User: The target is the bacterial CRISPR-associated endoribonuclease Cas2.

Target sequence: MWMTVMFDLPVVEKAEQKAATAFRNTLLDMGFEMAQFSVYMRFCSSQGEVDTYSKRVEAALPEGGKVNILTFTDRQYERIQTFHGRNRQTPQKAPDQYDLF

Starting nanobody, numbered sequentially along its chain: QVQLVESGGGLVQAGGSLRLSCAASGFTFSKYVMGWYRQAPGKQRELVAAINFEGSTKYGDSVKGRFTISRGNAKNTVYLQMNSLSVEDTAVYYCARSNALFVDEFTESTVNYWGQGTQVTVSS

A model of the two together, with the target as the first chain:
Amino acid sequence: MWMTVMFDLPVVEKAEQKAATAFRNTLLDMGFEMAQFSVYMRFCSSQGEVDTYSKRVEAALPEGGKVNILTFTDRQYERIQTFHGRNRQTPQKAPDQYDLF
Amino acid sequence: QVQLVESGGGLVQAGGSLRLSCAASGFTFSKYVMGWYRQAPGKQRELVAAINFEGSTKYGDSVKGRFTISRGNAKNTVYLQMNSLSVEDTAVYYCARSNALFVDEFTESTVNYWGQGTQVTVSS
């Protein structure tokens, strides 16, 4: 199972930029990995792990903005289409729990 | 292990050019803000340049218009092209990685990994 955290945070003021960076740091510390700017993904071995990290993400929310938490199956993750410009990239394979790094 | 290895330093005449490279390993290079700091003898470490994942850049005031930062994500390498060098550019140049989202936040306090440094010496 995969968690995705997507955010659209206010970043006009310096304090808002620092808060957005602090949120990224918190996601990285939880084992999320940046997929694209403002889009972070983590593999979860169970629904229980998803529920645990969803609560941790909620507890770390910055003031203001919008944050979505999405959950995907491994099959849905492996079907993600990725493009660099007009060039299609090879789809990523979901890791098993022993290949998470 | 996160590793940052600088190369391309050396001795150059004033008015000359050098290109520094920083080879990165142990992390997903394309997902981090990268940059360069320098420290001259007896001076504080100062920002040279920073670049984010989307190619946004920031430069220190003393190097604007002369230095260009770039990144080759396929080669896990950040570059610093240094033109119109002067004696005041003599320093140890350090590659650095930060967890910051924005180049304006590339500061010593947000840098979490430093390279070993490469010496640049500009003779008059």
């Amino acid at each position: 199972m995969w968690m995705t955290v997507m955010f659209d945070l206010p970043v006009v003021e310096k304090a808002e930029q620092k808060a957005a960076t602090a949120f990224r740091n918190t996601l990285l510390d939880m084992g999320f990995e940046m997929a694209q700017f403002s889009v972070y993904m983590r593999f979860c071995s169970s629904q229980g792990e998803v529920d645990t990290y969803s609560k941790r993400v909620e507890a770390a929310l910055p003031e203001g903005g919008k944050v979505n938490i999405l959950t995907f199956t491994d099959r849905q993750y492996e079907r993600i289409q990725t493009f660099h410009g007009r060039n299609r990239q090879t789809p990523q394979k979901a890791p098993d729990q022993y290949d998470l790094f | 292990q996160v590793q940052l290895v600088e190369s391309g330093g050396g001795l150059v005449q004033a008015g000359g050019s050098l290109r520094l490279s920083c080879a990165a390993s142990g992390f997903t290079f394309s997902k981090y803000v990268m940059g360069w700091y320098r420290q001259a003898p007896g001076k504080q470490r100062e920002l040279v340049a920073a670049i984010n994942f989307e190619g946004s850049t920031k430069y220190g005031d003393s190097v604007k218009g002369r230095f260009t930062i770039s990144r080759g994500n396929a080669k896990n390498t950040v570059y610093l092209q240094m033109n119109s060098l002067s004696v005041e550019d003599t320093a140890v140049y350090y590659c650095a990685r930060s967890n910051a989202l924005f180049v304006d936040e590339f500061t010593e306090s947000t840098v979490n990994y430093w390279g070993q440094g490469t010496q640049v010496t500009v003779s008059s």

Expert: All structures and mutation effects here are inferred from computer predictions of the complex, not measured.

User: What does F102->G do in the binder's CDR3?

Expert: The modelled interface deteriorates sharply. F102 rests against the target's V11, Q17 and F37, and with glycine there is no reliable binding pose. Losing the ring probably leaves this largely nonpolar patch uncovered.

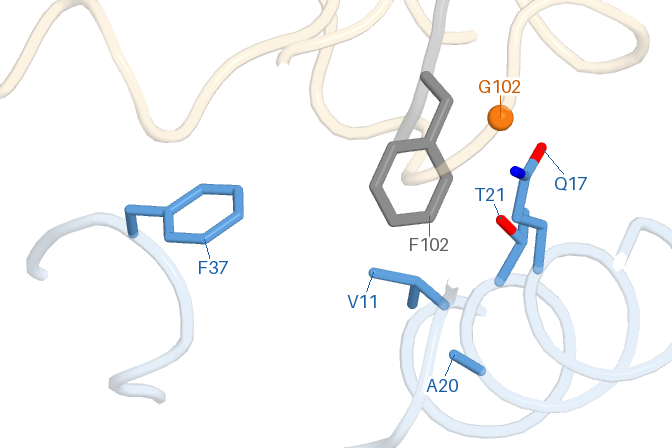
F102->G near target V11, Q17, A20, T21 and F37, with the old side chain gray, the new residue orange and the target's residues blue. Dashes in these pictures mark polar contacts in a single prediction; only those that persist from model to model count as bonds in the text.

User: And L101->I, next door?

Expert: It is a poorer predicted binder than the starting design, which remains the reference. L101 fits among target F7, A20, T21, R24 and F37, and its backbone hydrogen-bonds to T21. The variant cannot be placed with confidence. Isoleucine is similarly greasy but branches closer to the backbone, so shape may matter here.

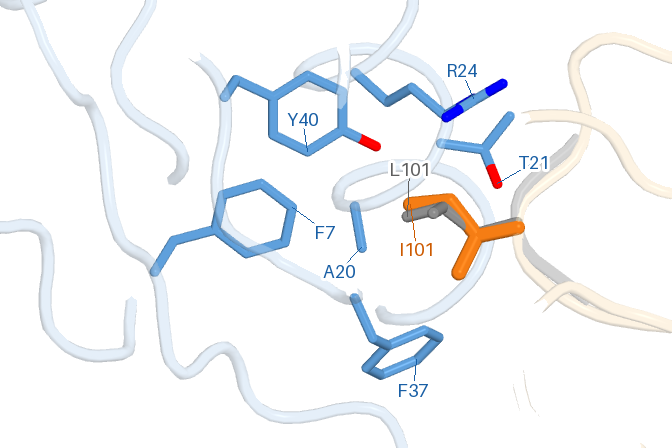
L101->I beside target F7, A20, T21, R24, F37 and Y40.

User: What about F102->H?

Expert: This is expected to be a much weaker binder, and its pose is uncertain. Histidine keeps a ring, but a smaller, more polar one, which likely suits target V11 and F37 less well.

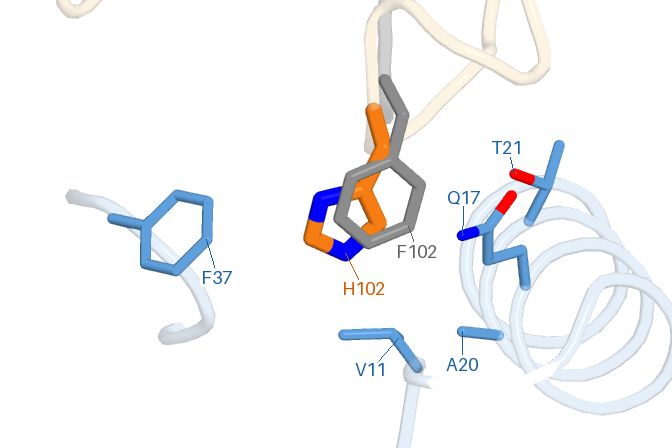
F102->H with target V11, Q17, A20, T21 and F37.

User: How does A100->D fare, also in CDR3?

Expert: The modelled interaction gets weaker. A100 only grazes target T21 and R24, and the aspartate variant has no dependable pose, so the contacts offer no clear explanation.

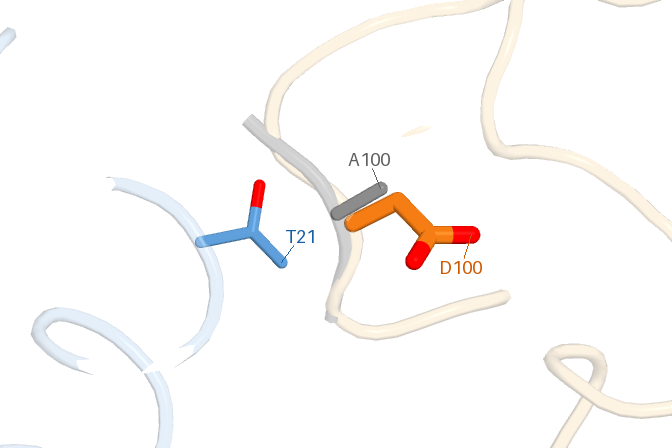
A100->D beside target T21.

User: What happens with F102->N?

Expert: It is a far poorer predicted binder, with no settled placement on the target. A small polar amide presumably cannot replace the ring's broad contact with target V11, Q17 and F37.

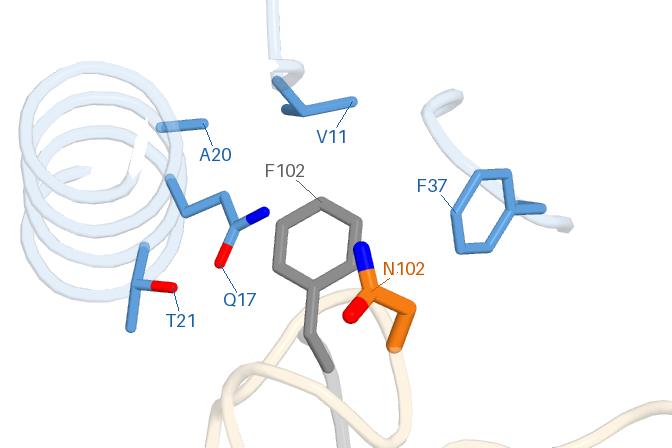
F102->N near target V11, Q17, A20, T21 and F37.

User: This round combines F29->V in CDR1 with A100->D. What is the result?

Expert: The modelled interface improves, and the double mutant becomes the reference. Neither residue at 29 touches the target consistently. Where A100 had only glancing contact, the D100 backbone hydrogen-bonds to target R24. Meanwhile, L101 loses its contact with target F7 and its bond to T21, and F102 loses target F37. Since A100->D alone is unfavorable, V29 appears to make the difference, perhaps by altering how the loops sit.

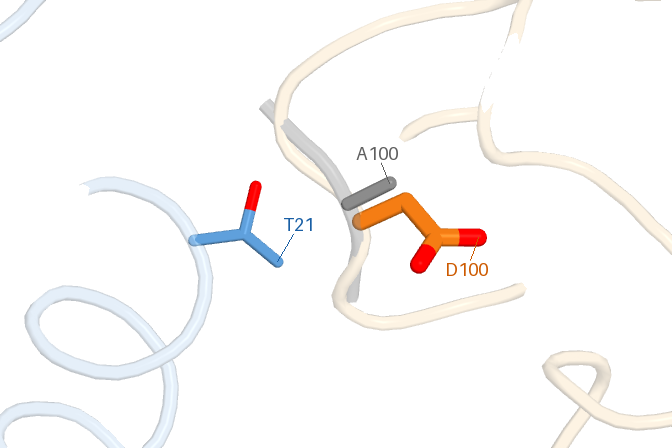
A100->D, one of this round's mutations, beside target T21.

User: From there, what do V33->L in CDR1 and D100->G do?

Expert: That design is expected to be a weaker binder. Position 33 has no consistent target contact either way. G100 loses the backbone bond to target R24, although the binder's D104 gains a salt bridge with target K14. Glycine may loosen CDR3, but its effect cannot be separated from the leucine's.

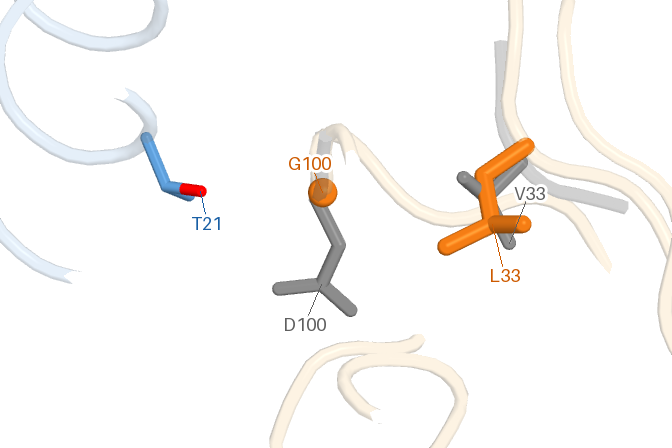
D100->G and V33->L, shown with target T21.

User: And S30->E in CDR1 together with F102->L?

Expert: The modelled interaction gets weaker. Residue 30 merely brushes target M34 before and after. Leucine keeps the ring's contacts with target V11 and Q17, and L101 even regains target F7. The contacts do not explain the decline, which could stem from the added charge or from leucine's smaller surface.

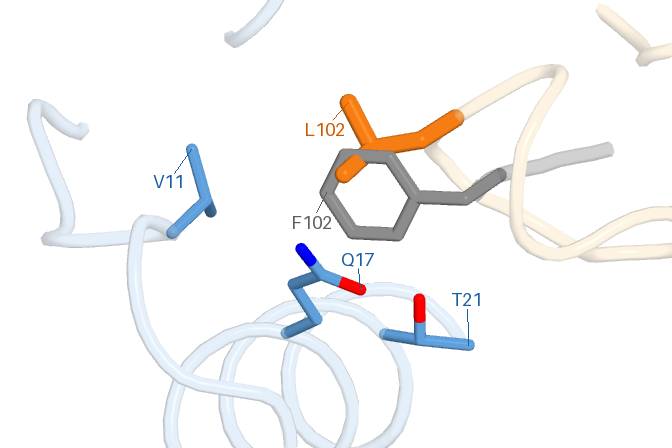
F102->L near target V11, Q17 and T21.

User: What does N99->Y do in CDR3?

Expert: The modelled interface deteriorates greatly. N99 lies against a target helix, touching L28 and bonding to R24 through its own backbone. The variant has no reliable pose, possibly because tyrosine is too bulky for that close approach.

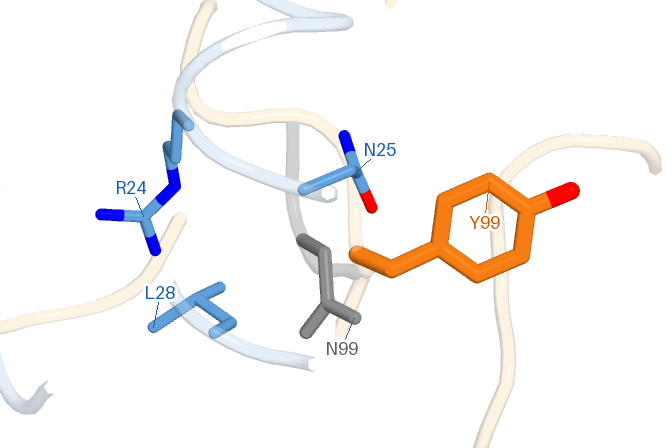
N99->Y laid onto the reference's pose, with target R24, N25 and L28.

User: How about F53->D in CDR2?

Expert: This is expected to be a far weaker binder. F53 nestles against target R24, M34 and F37, whereas the variant cannot be confidently positioned. Aspartate could in principle pair with the arginine, but it is probably a poor partner for the two hydrophobic residues.

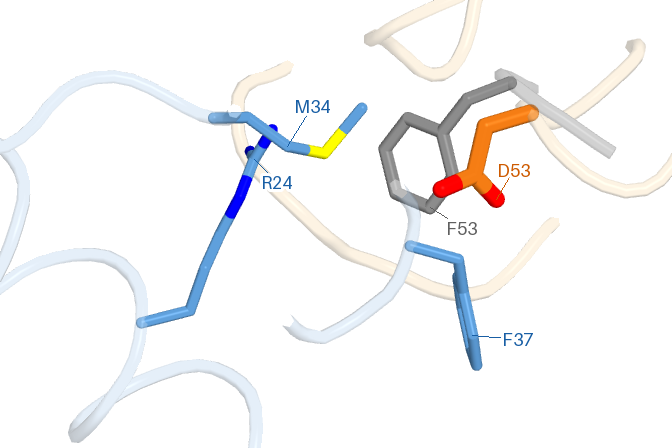
F53->D beside target R24, M34 and F37.

User: What comes of Y32->Q in CDR1 plus N99->T?

Expert: The pair makes a much poorer predicted binder, with an uncertain pose. In the reference, Y32 skims target R24 and L28, while N99 engages both more firmly. Threonine's branching might disturb that fit, or losing the tyrosine might unsettle CDR1.

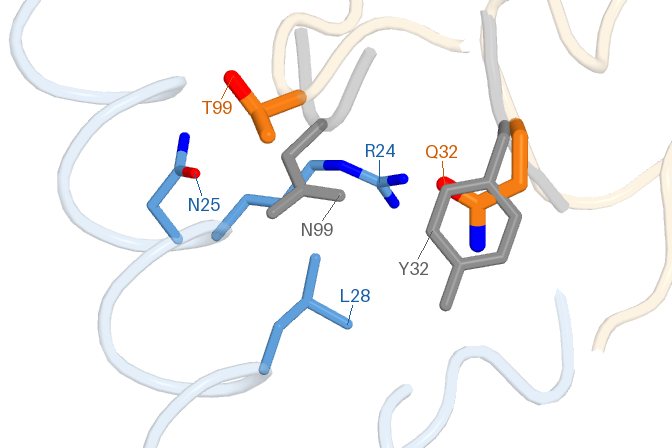
N99->T and Y32->Q laid onto the reference's pose, with target R24, N25 and L28.

User: And K31->Y in CDR1?

Expert: The modelled interaction gets much weaker. K31 lies along target M34 and hydrogen-bonds to its backbone, while its own backbone bonds to target R24. No trustworthy pose emerges with tyrosine, which suggests that a rigid, neutral ring cannot stand in for lysine's flexible chain and charged tip.

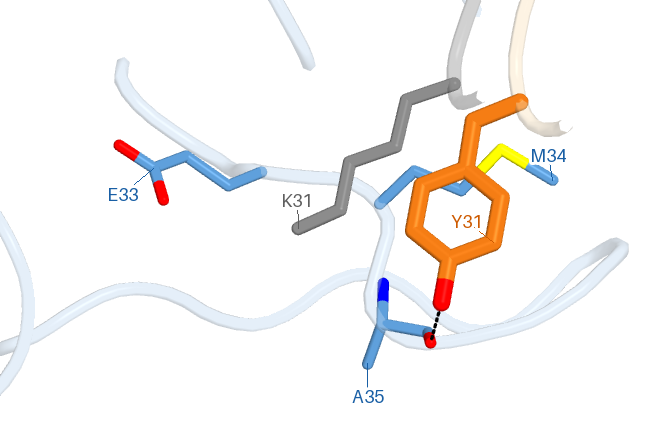
K31->Y near target E33, M34 and A35.

User: What does F53->M do?

Expert: It gives a better predicted binder and is carried into the reference. Methionine touches the same target residues as phenylalanine: R24, M34 and F37. Elsewhere, K31 regains a salt bridge with target E33 and L101 its backbone bond to target T21, while D100 loses its bond to target R24. A flexible hydrophobic chain may cover the patch while letting neighboring loops settle.

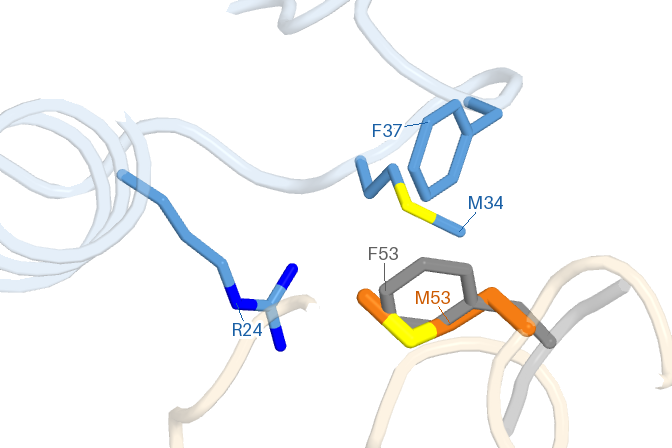
F53->M beside target R24, M34 and F37.

User: What about K31->D with F102->Y?

Expert: The modelled interface deteriorates. D31 still touches target M34 and bonds to R24, but loses the E33 salt bridge and the bond to the M34 backbone. Y102 keeps target V11 and Q17 and adds F37. Placing an acid near E33 is a plausible cause, though neither mutation is tested alone.

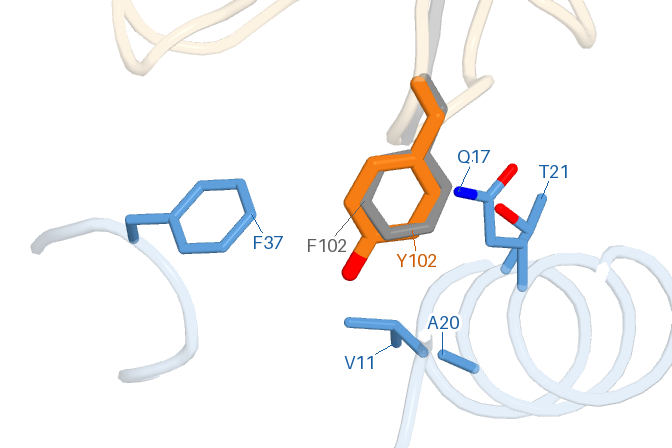
F102->Y with target V11, Q17, A20, T21 and F37.

User: How does N99->D fare?

Expert: It is expected to be a much weaker binder. In this reference, N99 hydrogen-bonds to target N25 as well as engaging R24 and L28. Aspartate is nearly the same shape yet yields no dependable pose, so the neutral amide, which can donate a hydrogen bond, seems to matter beyond size.

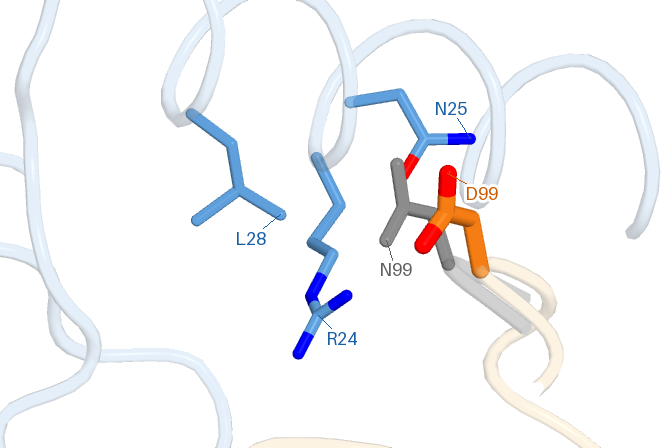
N99->D near target R24, N25 and L28.

User: And D100->A, restoring the original residue?

Expert: The modelled interaction gets weaker, so D100 stays. Both residues only graze target T21 and R24, leaving the difference unexplained. Aspartate is unfavorable in the starting design but preferred alongside V29 and M53, so its value appears to depend on context.

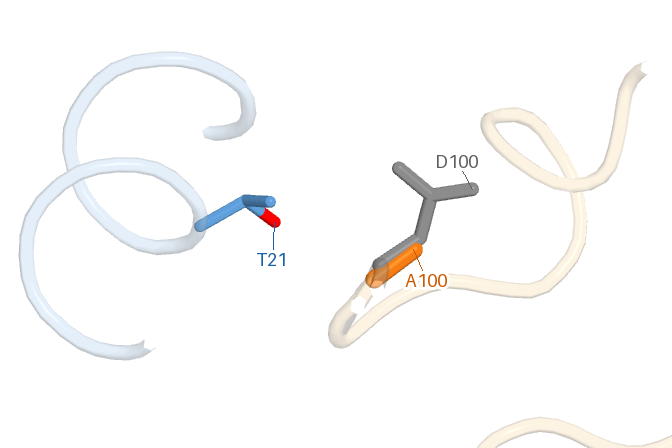
D100->A beside target T21.

User: What happens when K31->M is paired with E105->R in CDR3?

Expert: The result is a far poorer predicted binder that cannot be reliably placed. Methionine lacks the charged tip that links K31 to target E33 and the M34 backbone. Arginine reverses the charge of E105, which touches and hydrogen-bonds to target T21. Either change could be responsible.

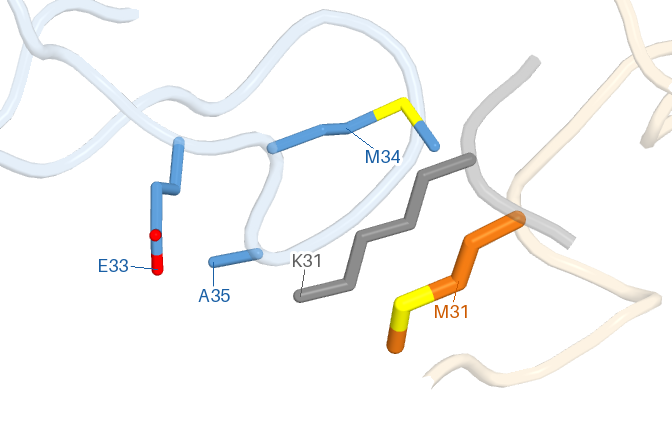
K31->M near target E33, M34 and A35.

User: What does F102->W do?

Expert: This is expected to be a stronger binder, and it becomes the reference. Tryptophan keeps target V11 and Q17, reaches F37, and adds hydrogen bonds to T21 and the Q17 backbone. N99 now bonds to target N25 through its backbone instead, and L101 loses its bond to target T21. The indole probably suits this site by combining a broad nonpolar face with a hydrogen-bond donor.

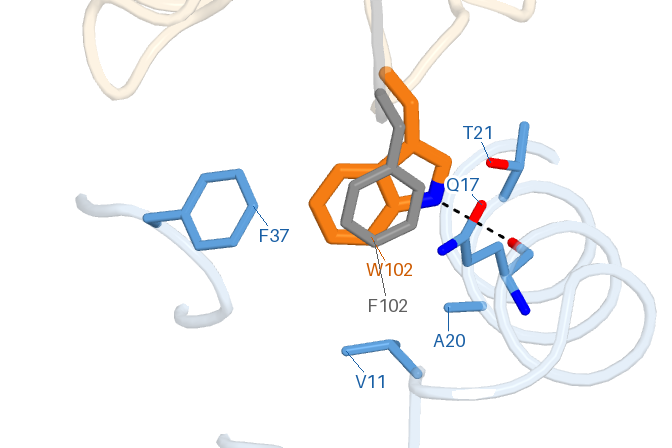
F102->W with target V11, Q17, A20, T21 and F37.

User: And K31->M with E54->M in CDR2?

Expert: The modelled interface deteriorates severely, leaving no convincing pose. M31 cannot form lysine's salt bridge with target E33, and M54 replaces a glutamate that leans on target F37. Losing lysine fits the earlier rounds as an explanation, but position 54 may contribute too.

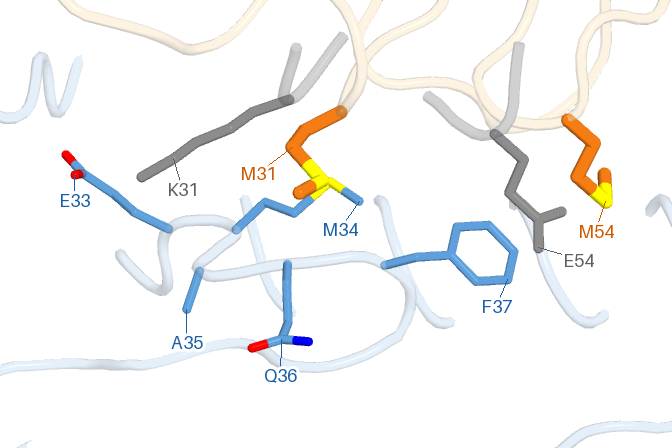
K31->M and E54->M near target E33, M34, A35, Q36 and F37.

User: Which design is best overall?

Expert: The one carrying F29->V, F53->M, A100->D and F102->W. It is a far better predicted binder than the start, with a confidently modelled interface.

Final sequence: QVQLVESGGGLVQAGGSLRLSCAASGFTVSKYVMGWYRQAPGKQRELVAAINMEGSTKYGDSVKGRFTISRGNAKNTVYLQMNSLSVEDTAVYYCARSNDLWVDEFTESTVNYWGQGTQVTVSS

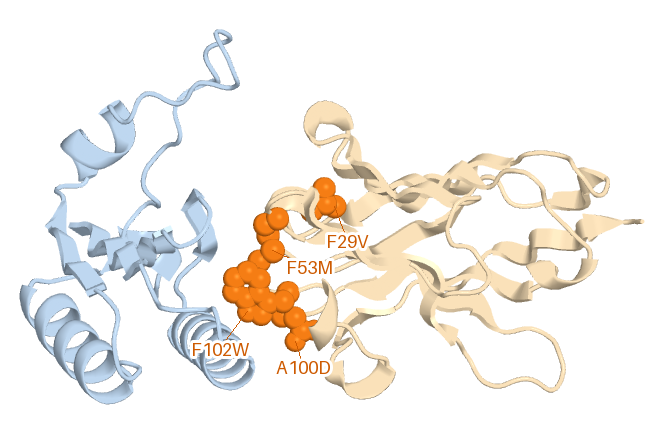
The whole final complex, with the target pale blue, the binder pale orange and side chains that differ from the start as orange spheres.

User: So what does this target want from a binder?

Expert: The predictions favor hydrophobic cover around target F37, flanked by specific polar contacts. On the binder, that means methionine at 53 against target R24, M34 and F37, leucine at 101 against the helix bearing A20, T21 and R24, and tryptophan at 102 spanning V11, Q17, T21 and F37.

They also favor lysine at 31 for target E33 and the M34 backbone, and asparagine at 99 for R24, N25 and L28. The binder's E54, D104 and E105 add contacts with target F37, K14 and T21 respectively, though none is tested alone. V29 and D100 are favored together despite little direct contact.

The changes to avoid, by these predictions, are small or polar replacements for the ring at 102, isoleucine at 101, aspartate at 53, an acid or bulky ring at 99, and loss of the lysine at 31.